Biochemist: A loop phenylalanine, followed directly by a proline, marks this site on the Veg protein of Lentilactobacillus.

The target sequence is MPITLSVIKHKIDDHLGQHISVTSQIGRRKTATREGILRETFPAVFVVELDKDSSLNRVSYSYTDVLTKNIKIEFGANQTD

The starting 93-residue helical minibinder is SSEALNRFFDALIELMSVPVDEMPKVMKRLKKVVRKYGKSKELAREFKEQTLKHIRAAKNVIEVSPEYAEPYKEVLRRLKELLAYIEEVEKKQ

Modelled complex:
């Protein structure tokens, strides 16, 4: 079944306020993972409030990057012990 | 500094969320942050990267979301204006 931007946005909207882990490509064979709370969703991007250990308060990601698999998201996972 | 990036990001997201008639005020705040910090090559690079990311995202909204297309055409115009301003300030080093 083809996934569309509308399906991706709907899934993300349904998890507003939950913990989210976002893994993104930052270079050849390199990834970076950021964790936080899914605080806001906008038509173009969703916004994650990063854990206090991060120097940045918030970061945004595009729904298109999820669709093209430039980023991978995981919901509902709390930090493990 | 992380303060500069956080202030820039907050104002950038505000641009994406306010009514069209409020966008000039948000642009003024964005340009103020760029004037204060944008002579730093490292910060200018970060500001450009964030702006380009949101330009891409705004273009996608215009293509696929008819109910948001018109306000997001203005968002896109403002983001391109911002990108040009960042480059202008960066050149003045």
């Amino acid at each position: 079944m083809p996934i569309t931007l509308s399906v991706i946005k709907h899934k993300i909207d349904d998890h507003l306020g939950q913990h989210i882990s976002v893994t993104s490509q930052i270079g050849r064979r390199k990834t970076a993972t950021r964790e936080g709370i899914l605080r806001e969703t906008f038509p173009a991007v969703f916004v994650v409030e990063l854990d206090k250990d991060s120097s940045l308060n918030r970061v945004s990601y595009s729904y298109t990057d999820v669709l093209t698999k430039n980023i991978k998201i995981e919901f509902g996972a709390n930090q493990t012990d | 500094s992380s303060e500069a990036l956080n202030r820039f990001f907050d104002a950038l997201i505000e641009l994406m969320s306010v009514p069209v008639d409020e966008m000039p005020k948000v642009m003024k705040r964005l340009k103020k942050v760029v004037r204060k910090y944008g002579k730093s090559k490292e910060l200018a690079r970060e500001f450009k990267e964030q702006t380009l990311k949101h330009i891409r995202a705004a273009k996608n909204v215009i293509e696929v979301s008819p109910e948001y297309a018109e306000p997001y055409k203005e968002v896109l115009r403002r983001l391109k204006e911002l990108l040009a301003y960042i480059e202008e300030v960066e050149k003045k080093q």

Structural biologist: Every structure and binding outcome here is computed, with no experiment behind it. Replacements are all in the binder, and each variant is compared with the baseline, the best design so far.

Biochemist: Briefly, Asp10→Met with Tyr72→Ala? In helix 1, Asp10 forms a salt bridge with target Arg58; in helix 4, Tyr72 lies against target Pro43 and Ala44.

Structural biologist: They greatly impair predicted binding, leaving no reliable pose. A charge and a ring go together, so neither can be singled out.

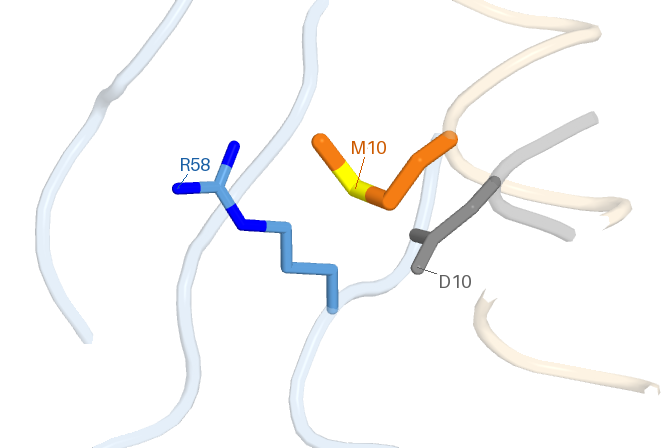
Asp10→Met near Arg58, with the old side chain gray, the new one orange and target residues blue. Only one of the repeated predictions is pictured each time, with dashes for its possible hydrogen bonds; the text counts only contacts that most of the models share.

Biochemist: Comment on Asn6→Leu with Pro71→Glu. Asn6 hydrogen-bonds to the backbone of target Asn57, while Pro71 has no steady partner.

Structural biologist: They disfavour predicted binding, and the placement becomes uncertain. Leucine's side chain cannot make that hydrogen bond, though losing the proline might also alter helix 4.

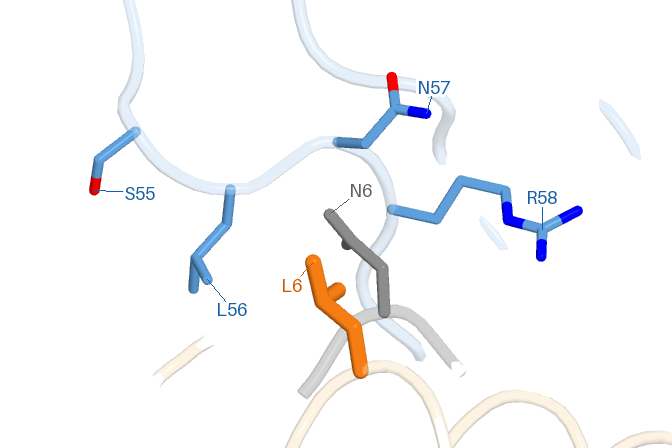
Asn6→Leu beside target residues Ser55 to Arg58.

Biochemist: Estimate the effect of His54→Phe, Arg56→Ala and Tyr72→Phe. In helix 3, His54 touches target Val45 and hydrogen-bonds to target Ser60; Arg56 makes no regular contact. Tyr72 meets the target's Pro43 loop.

Structural biologist: They likely impair binding severely, and no convincing complex emerges. Phenylalanine lacks histidine's hydrogen-bonding nitrogens, which is one possible cause.

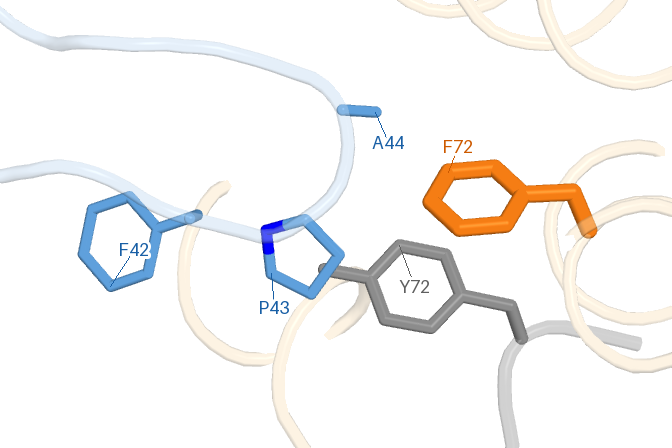
Tyr72→Phe near target Phe42, Pro43 and Ala44.

Biochemist: Does Ser2→Val, Val64→Ile and Tyr72→Phe retain less affinity? Ser2 touches target Ser55, Val64 touches target Leu5, and Tyr72 covers that loop.

Structural biologist: Yes, it is predicted to retain less. With no trustworthy pose, contacts cannot explain why.

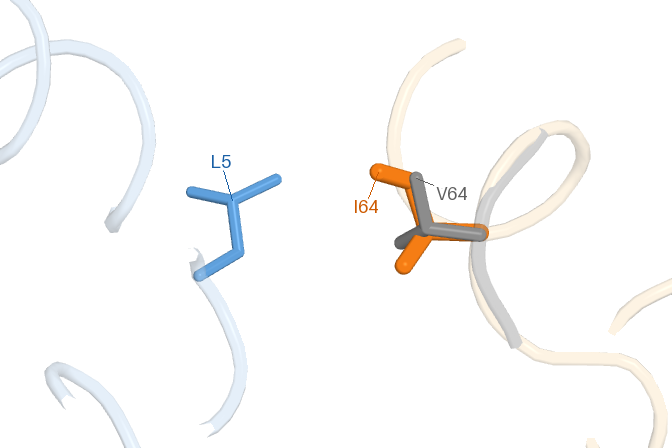
Val64→Ile near target Leu5, with the variant laid onto the earlier design's pose.

Biochemist: Are Leu5→Lys, Val64→Ala and Tyr72→Phe harmful or helpful? Binder Leu5 rests on target Leu56, Val64 on target Leu5, and Tyr72 on the same loop.

Structural biologist: Harmful in the prediction, again without a settled pose. Lysine may suit a leucine partner poorly. Tyr72→Phe recurs in these setbacks, but never alone.

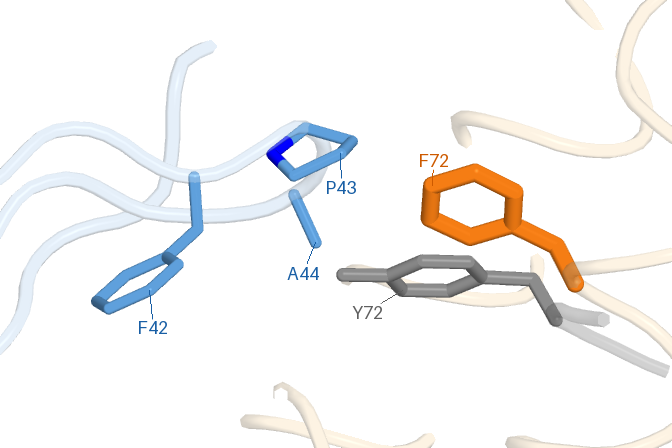
Tyr72→Phe near target Phe42, Pro43 and Ala44, with the variant laid onto the earlier design's pose.

Biochemist: Briefly, Ala57→Gly and binding? This helix 3 alanine sits against target Ala44.

Structural biologist: It impairs predicted binding, and the docking is unresolved. Glycine removes the contacting methyl group and tends to loosen helices; either could matter.

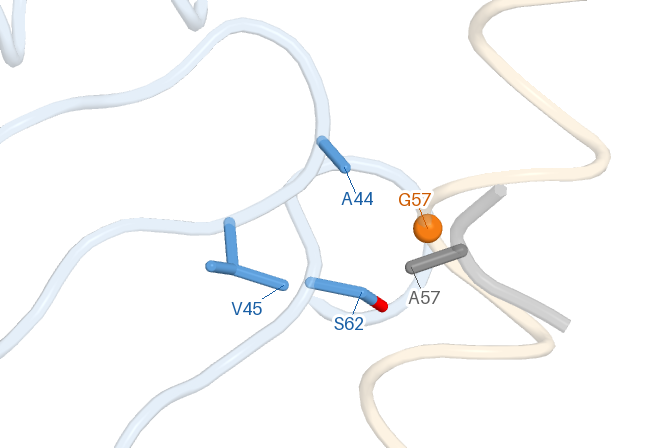
Ala57→Gly near target Ala44, Val45 and Ser62.

Biochemist: Comment on Lys53→Met with Tyr68→Asn. Lys53, in helix 3, hydrogen-bonds to the backbone of target Ser60; Tyr68, in helix 4, touches target Pro43.

Structural biologist: They strongly favour predicted binding and become the baseline. Met53 lies against target Val45, Tyr61 and Ser62, while Asn68 still reaches Pro43. Helix 1's contacts shift too: Asn6 gains target Leu56, Ile13 gains target Arg58, and Phe9 keeps only target Val59. An uncharged, flexible chain plausibly fits the strand surface better than lysine, but the pair shares the credit.

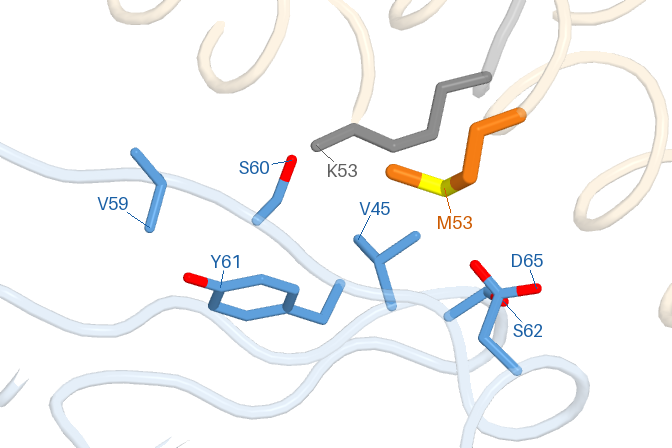
Lys53→Met near target Val45, Ser60, Tyr61 and Ser62.

Biochemist: Estimate Asn60→Met, Val64→Thr and Lys92→Gln. Asn60 now just grazes target Leu5 and Thr64; the other two lack steady contacts.

Structural biologist: They likely improve binding, and all carry forward. Met60 settles against target Leu5, binder Thr64 brushes it, and Gln92 has no partner. Met53 loses target Val45. Methionine meeting leucine is a plausible hydrophobic gain, though it isn't isolated.

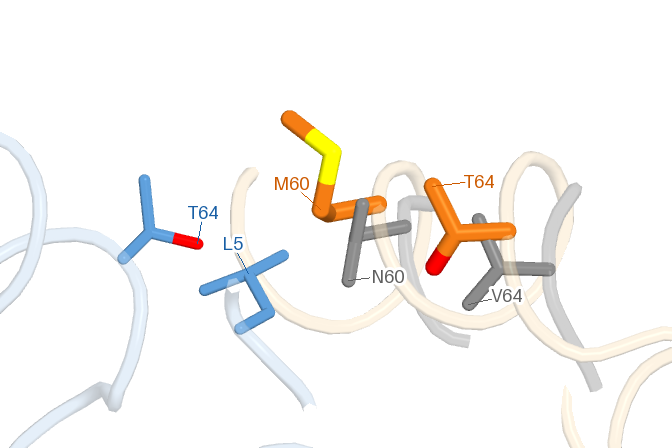
Asn60→Met and Val64→Thr near target Leu5 and Thr64.

Biochemist: Does Met16→His retain less affinity? Met16, in helix 1, only skims target Phe42 and Val45.

Structural biologist: No, it is predicted to hold more, and joins the baseline. His16 makes fuller contact with both, perhaps because a flat, rigid ring fits there better than a flexible chain. Around target Ser60, Ile13 gains contact and His54 regains its hydrogen bond, while Met53 lets go.

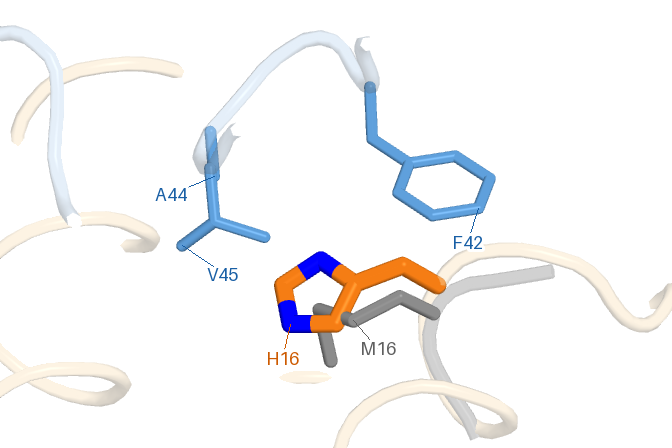
Met16→His near target Phe42, Ala44 and Val45.

Biochemist: Are Ser2→Pro, Leu5→Lys and Asn6→Ile harmful or helpful? The originals touch target Ser55, Leu56 and Asn57, with Asn6 hydrogen-bonding to the backbone of Ser55 and Asn57.

Structural biologist: Harmful, according to the model. Pro2 and Lys5 make no lasting contact, and Ile6 touches Ser55 and Asn57 without hydrogen bonds. The start of helix 1 seems to lose both polar and hydrophobic purchase on this loop.

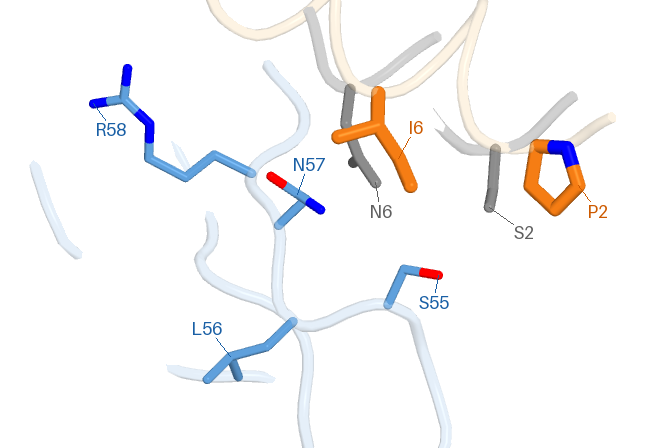
Asn6→Ile and Ser2→Pro beside target residues Ser55 to Arg58.

Biochemist: Briefly, His54→Ser, Asn68→Pro and Tyr72→Val? His54 engages target Val45 and Ser60, Asn68 target Pro43, and Tyr72 both Pro43 and Ala44.

Structural biologist: They sharply impair predicted binding. Ser54 merely brushes Pro43, and Pro68 and Val72 disengage. Met60 also loses target Leu5, and Val61 loses Pro43. Serine may be too short to do histidine's job, but proline could also disturb helix 4.

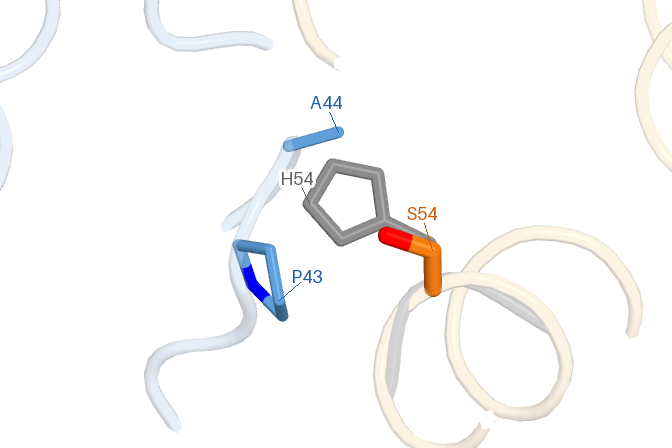
His54→Ser near target Pro43 and Ala44, with the old binder laid onto the new pose.

Biochemist: Comment on Leu5→Pro, Met53→Val and Thr64→Asp. Binder Leu5 contacts target Leu56, Met53 contacts target Tyr61 and Ser62, and binder Thr64 grazes target Leu5.

Structural biologist: They strongly disfavour predicted binding. Pro5 keeps Leu56 and Asp64 meets target Leu5, but Val53 only skims target Ser60, Ser62 and Asp65. Ile13 loses target Arg58. New contacts, including a salt bridge from Arg56 to target Asp65, don't compensate. Valine's short reach, a helical proline and a charge against leucine are all suspects.

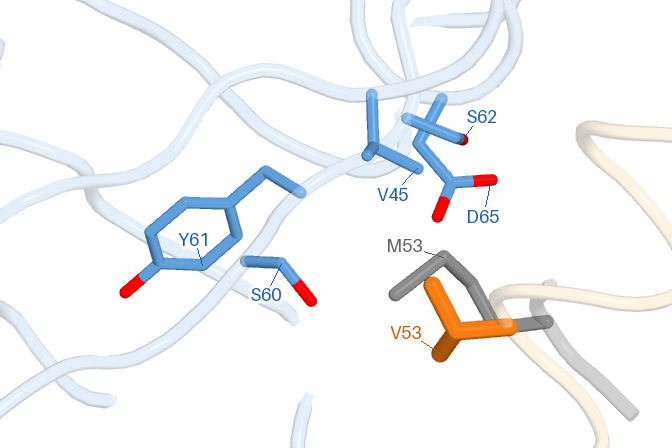
Met53→Val near target Ser60, Tyr61, Ser62 and Asp65.

Biochemist: Estimate Lys41→Ser with Ile86→Val, in helices 3 and 4. Neither residue steadily touches the target.

Structural biologist: They likely maintain binding, so the baseline stands. The new residues have no steady partners either, presumably explaining the indifference.

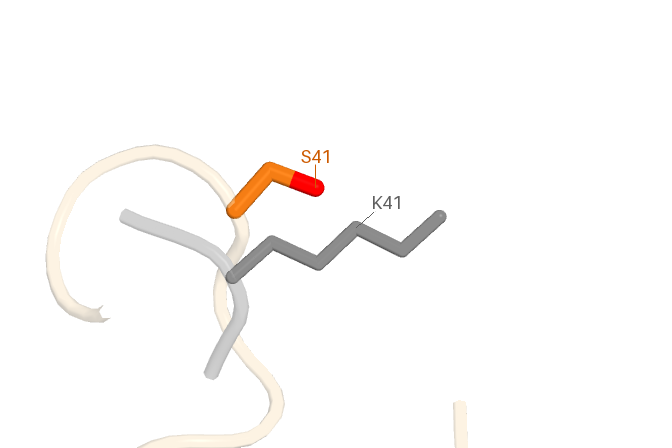
Lys41→Ser, with no target residue close enough to draw.

Biochemist: Does Asp10→Asn, at the salt bridge to target Arg58, retain less affinity?

Structural biologist: No, predicted affinity is about the same, and Asp10 stays. Asn10 hydrogen-bonds to Arg58, suggesting that the charge is dispensable.

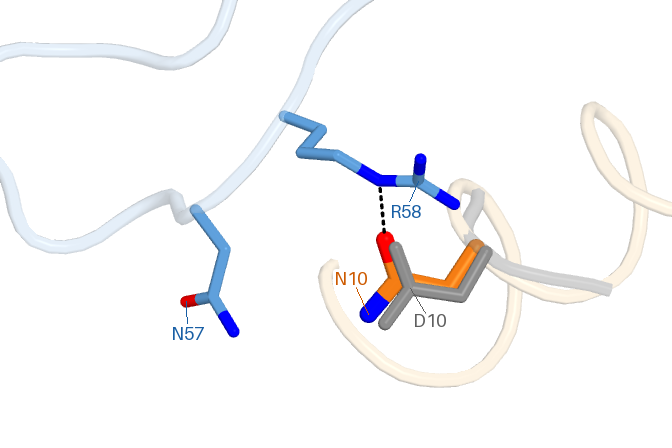
Asp10→Asn near target Asn57 and Arg58.

Biochemist: Is Tyr72→Leu harmful or helpful? The tyrosine lies on target Pro43 and Ala44.

Structural biologist: Neither, by prediction, and it isn't adopted. Leu72 keeps only Ala44. Val61 and Asn68 also lose Pro43, while Met60 gains target Thr64. This baseline apparently doesn't need the ring.

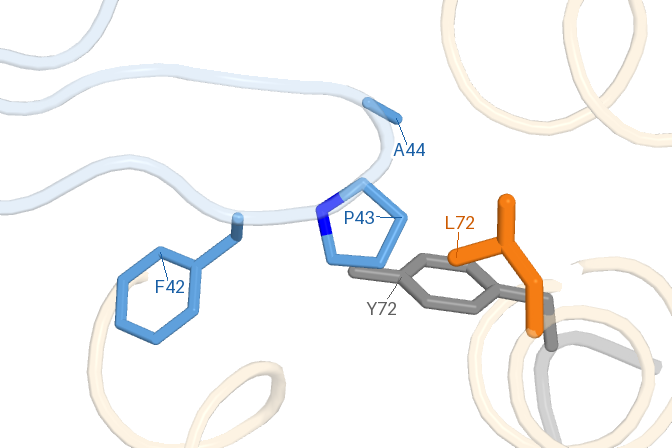
Tyr72→Leu near target Phe42, Pro43 and Ala44.

Biochemist: Briefly, Ile13→His, Thr64→Met and Tyr72→Ser? Ile13 touches target Val47, Arg58 and Ser60; binder Thr64 grazes target Leu5; Tyr72 covers the Pro43 loop.

Structural biologist: Essentially no predicted effect, so the baseline holds. His13 keeps those partners, adds target Val59 and hydrogen-bonds to Ser60. Met64 meets target Leu5, and Met60 reaches target Thr64. However, Ser72 hardly reaches the loop, Val61 loses Pro43, and Asp10's salt bridge disappears. Gains and losses may cancel.

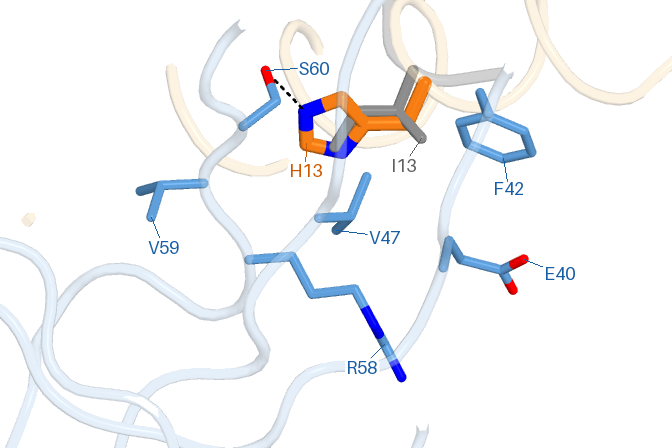
Ile13→His near target Val47, Arg58, Val59 and Ser60.

Biochemist: Which design comes out best overall?

Structural biologist: The one carrying Met16→His, Lys53→Met, Asn60→Met, Val64→Thr, Tyr68→Asn and Lys92→Gln. Its modelled interface is confident, and its predicted binding is far better than at the start.

Its sequence is SSEALNRFFDALIELHSVPVDEMPKVMKRLKKVVRKYGKSKELAREFKEQTLMHIRAAKMVIETSPENAEPYKEVLRRLKELLAYIEEVEKQQ

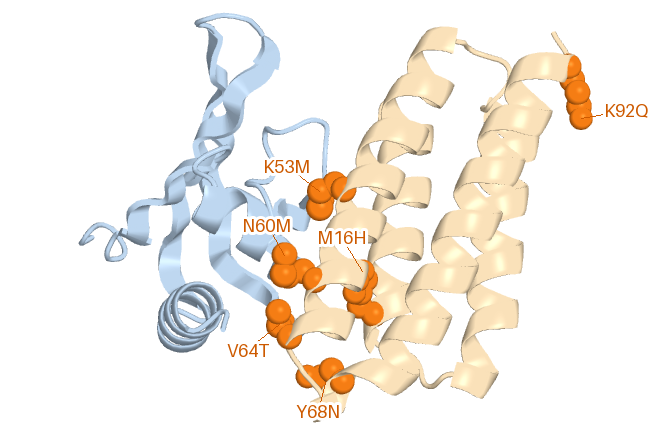
The whole final complex, with the target pale blue, the binder pale orange and side chains differing from the start as orange spheres.

Biochemist: What does this target want from a binder?

Structural biologist: The predictions favour close, largely uncharged contact from helices 1 and 3. The clearest evidence comes from lone replacements: histidine beats methionine at binder position 16, against target Phe42 and Val45, and alanine beats glycine at 57, against target Ala44.

Combined replacements suggest long, nonpolar side chains at binder positions 53, against target Tyr61 and Ser62, and 60, against target Leu5. They also support keeping His54 for its hydrogen bond to target Ser60, and binder Leu5 and Asn6 for hydrophobic contact and backbone hydrogen bonds along the target's Ser55 to Asn57 loop.

Elsewhere the binder has latitude: position 10 accepts aspartate or asparagine, 68 manages with asparagine, and 72 accepts leucine. The predictions discourage glycine at 57 and, less conclusively, lysine at 5, nonpolar residues at 6, shortening 53, replacing 54, aspartate at 64 and new prolines in the contacting helices.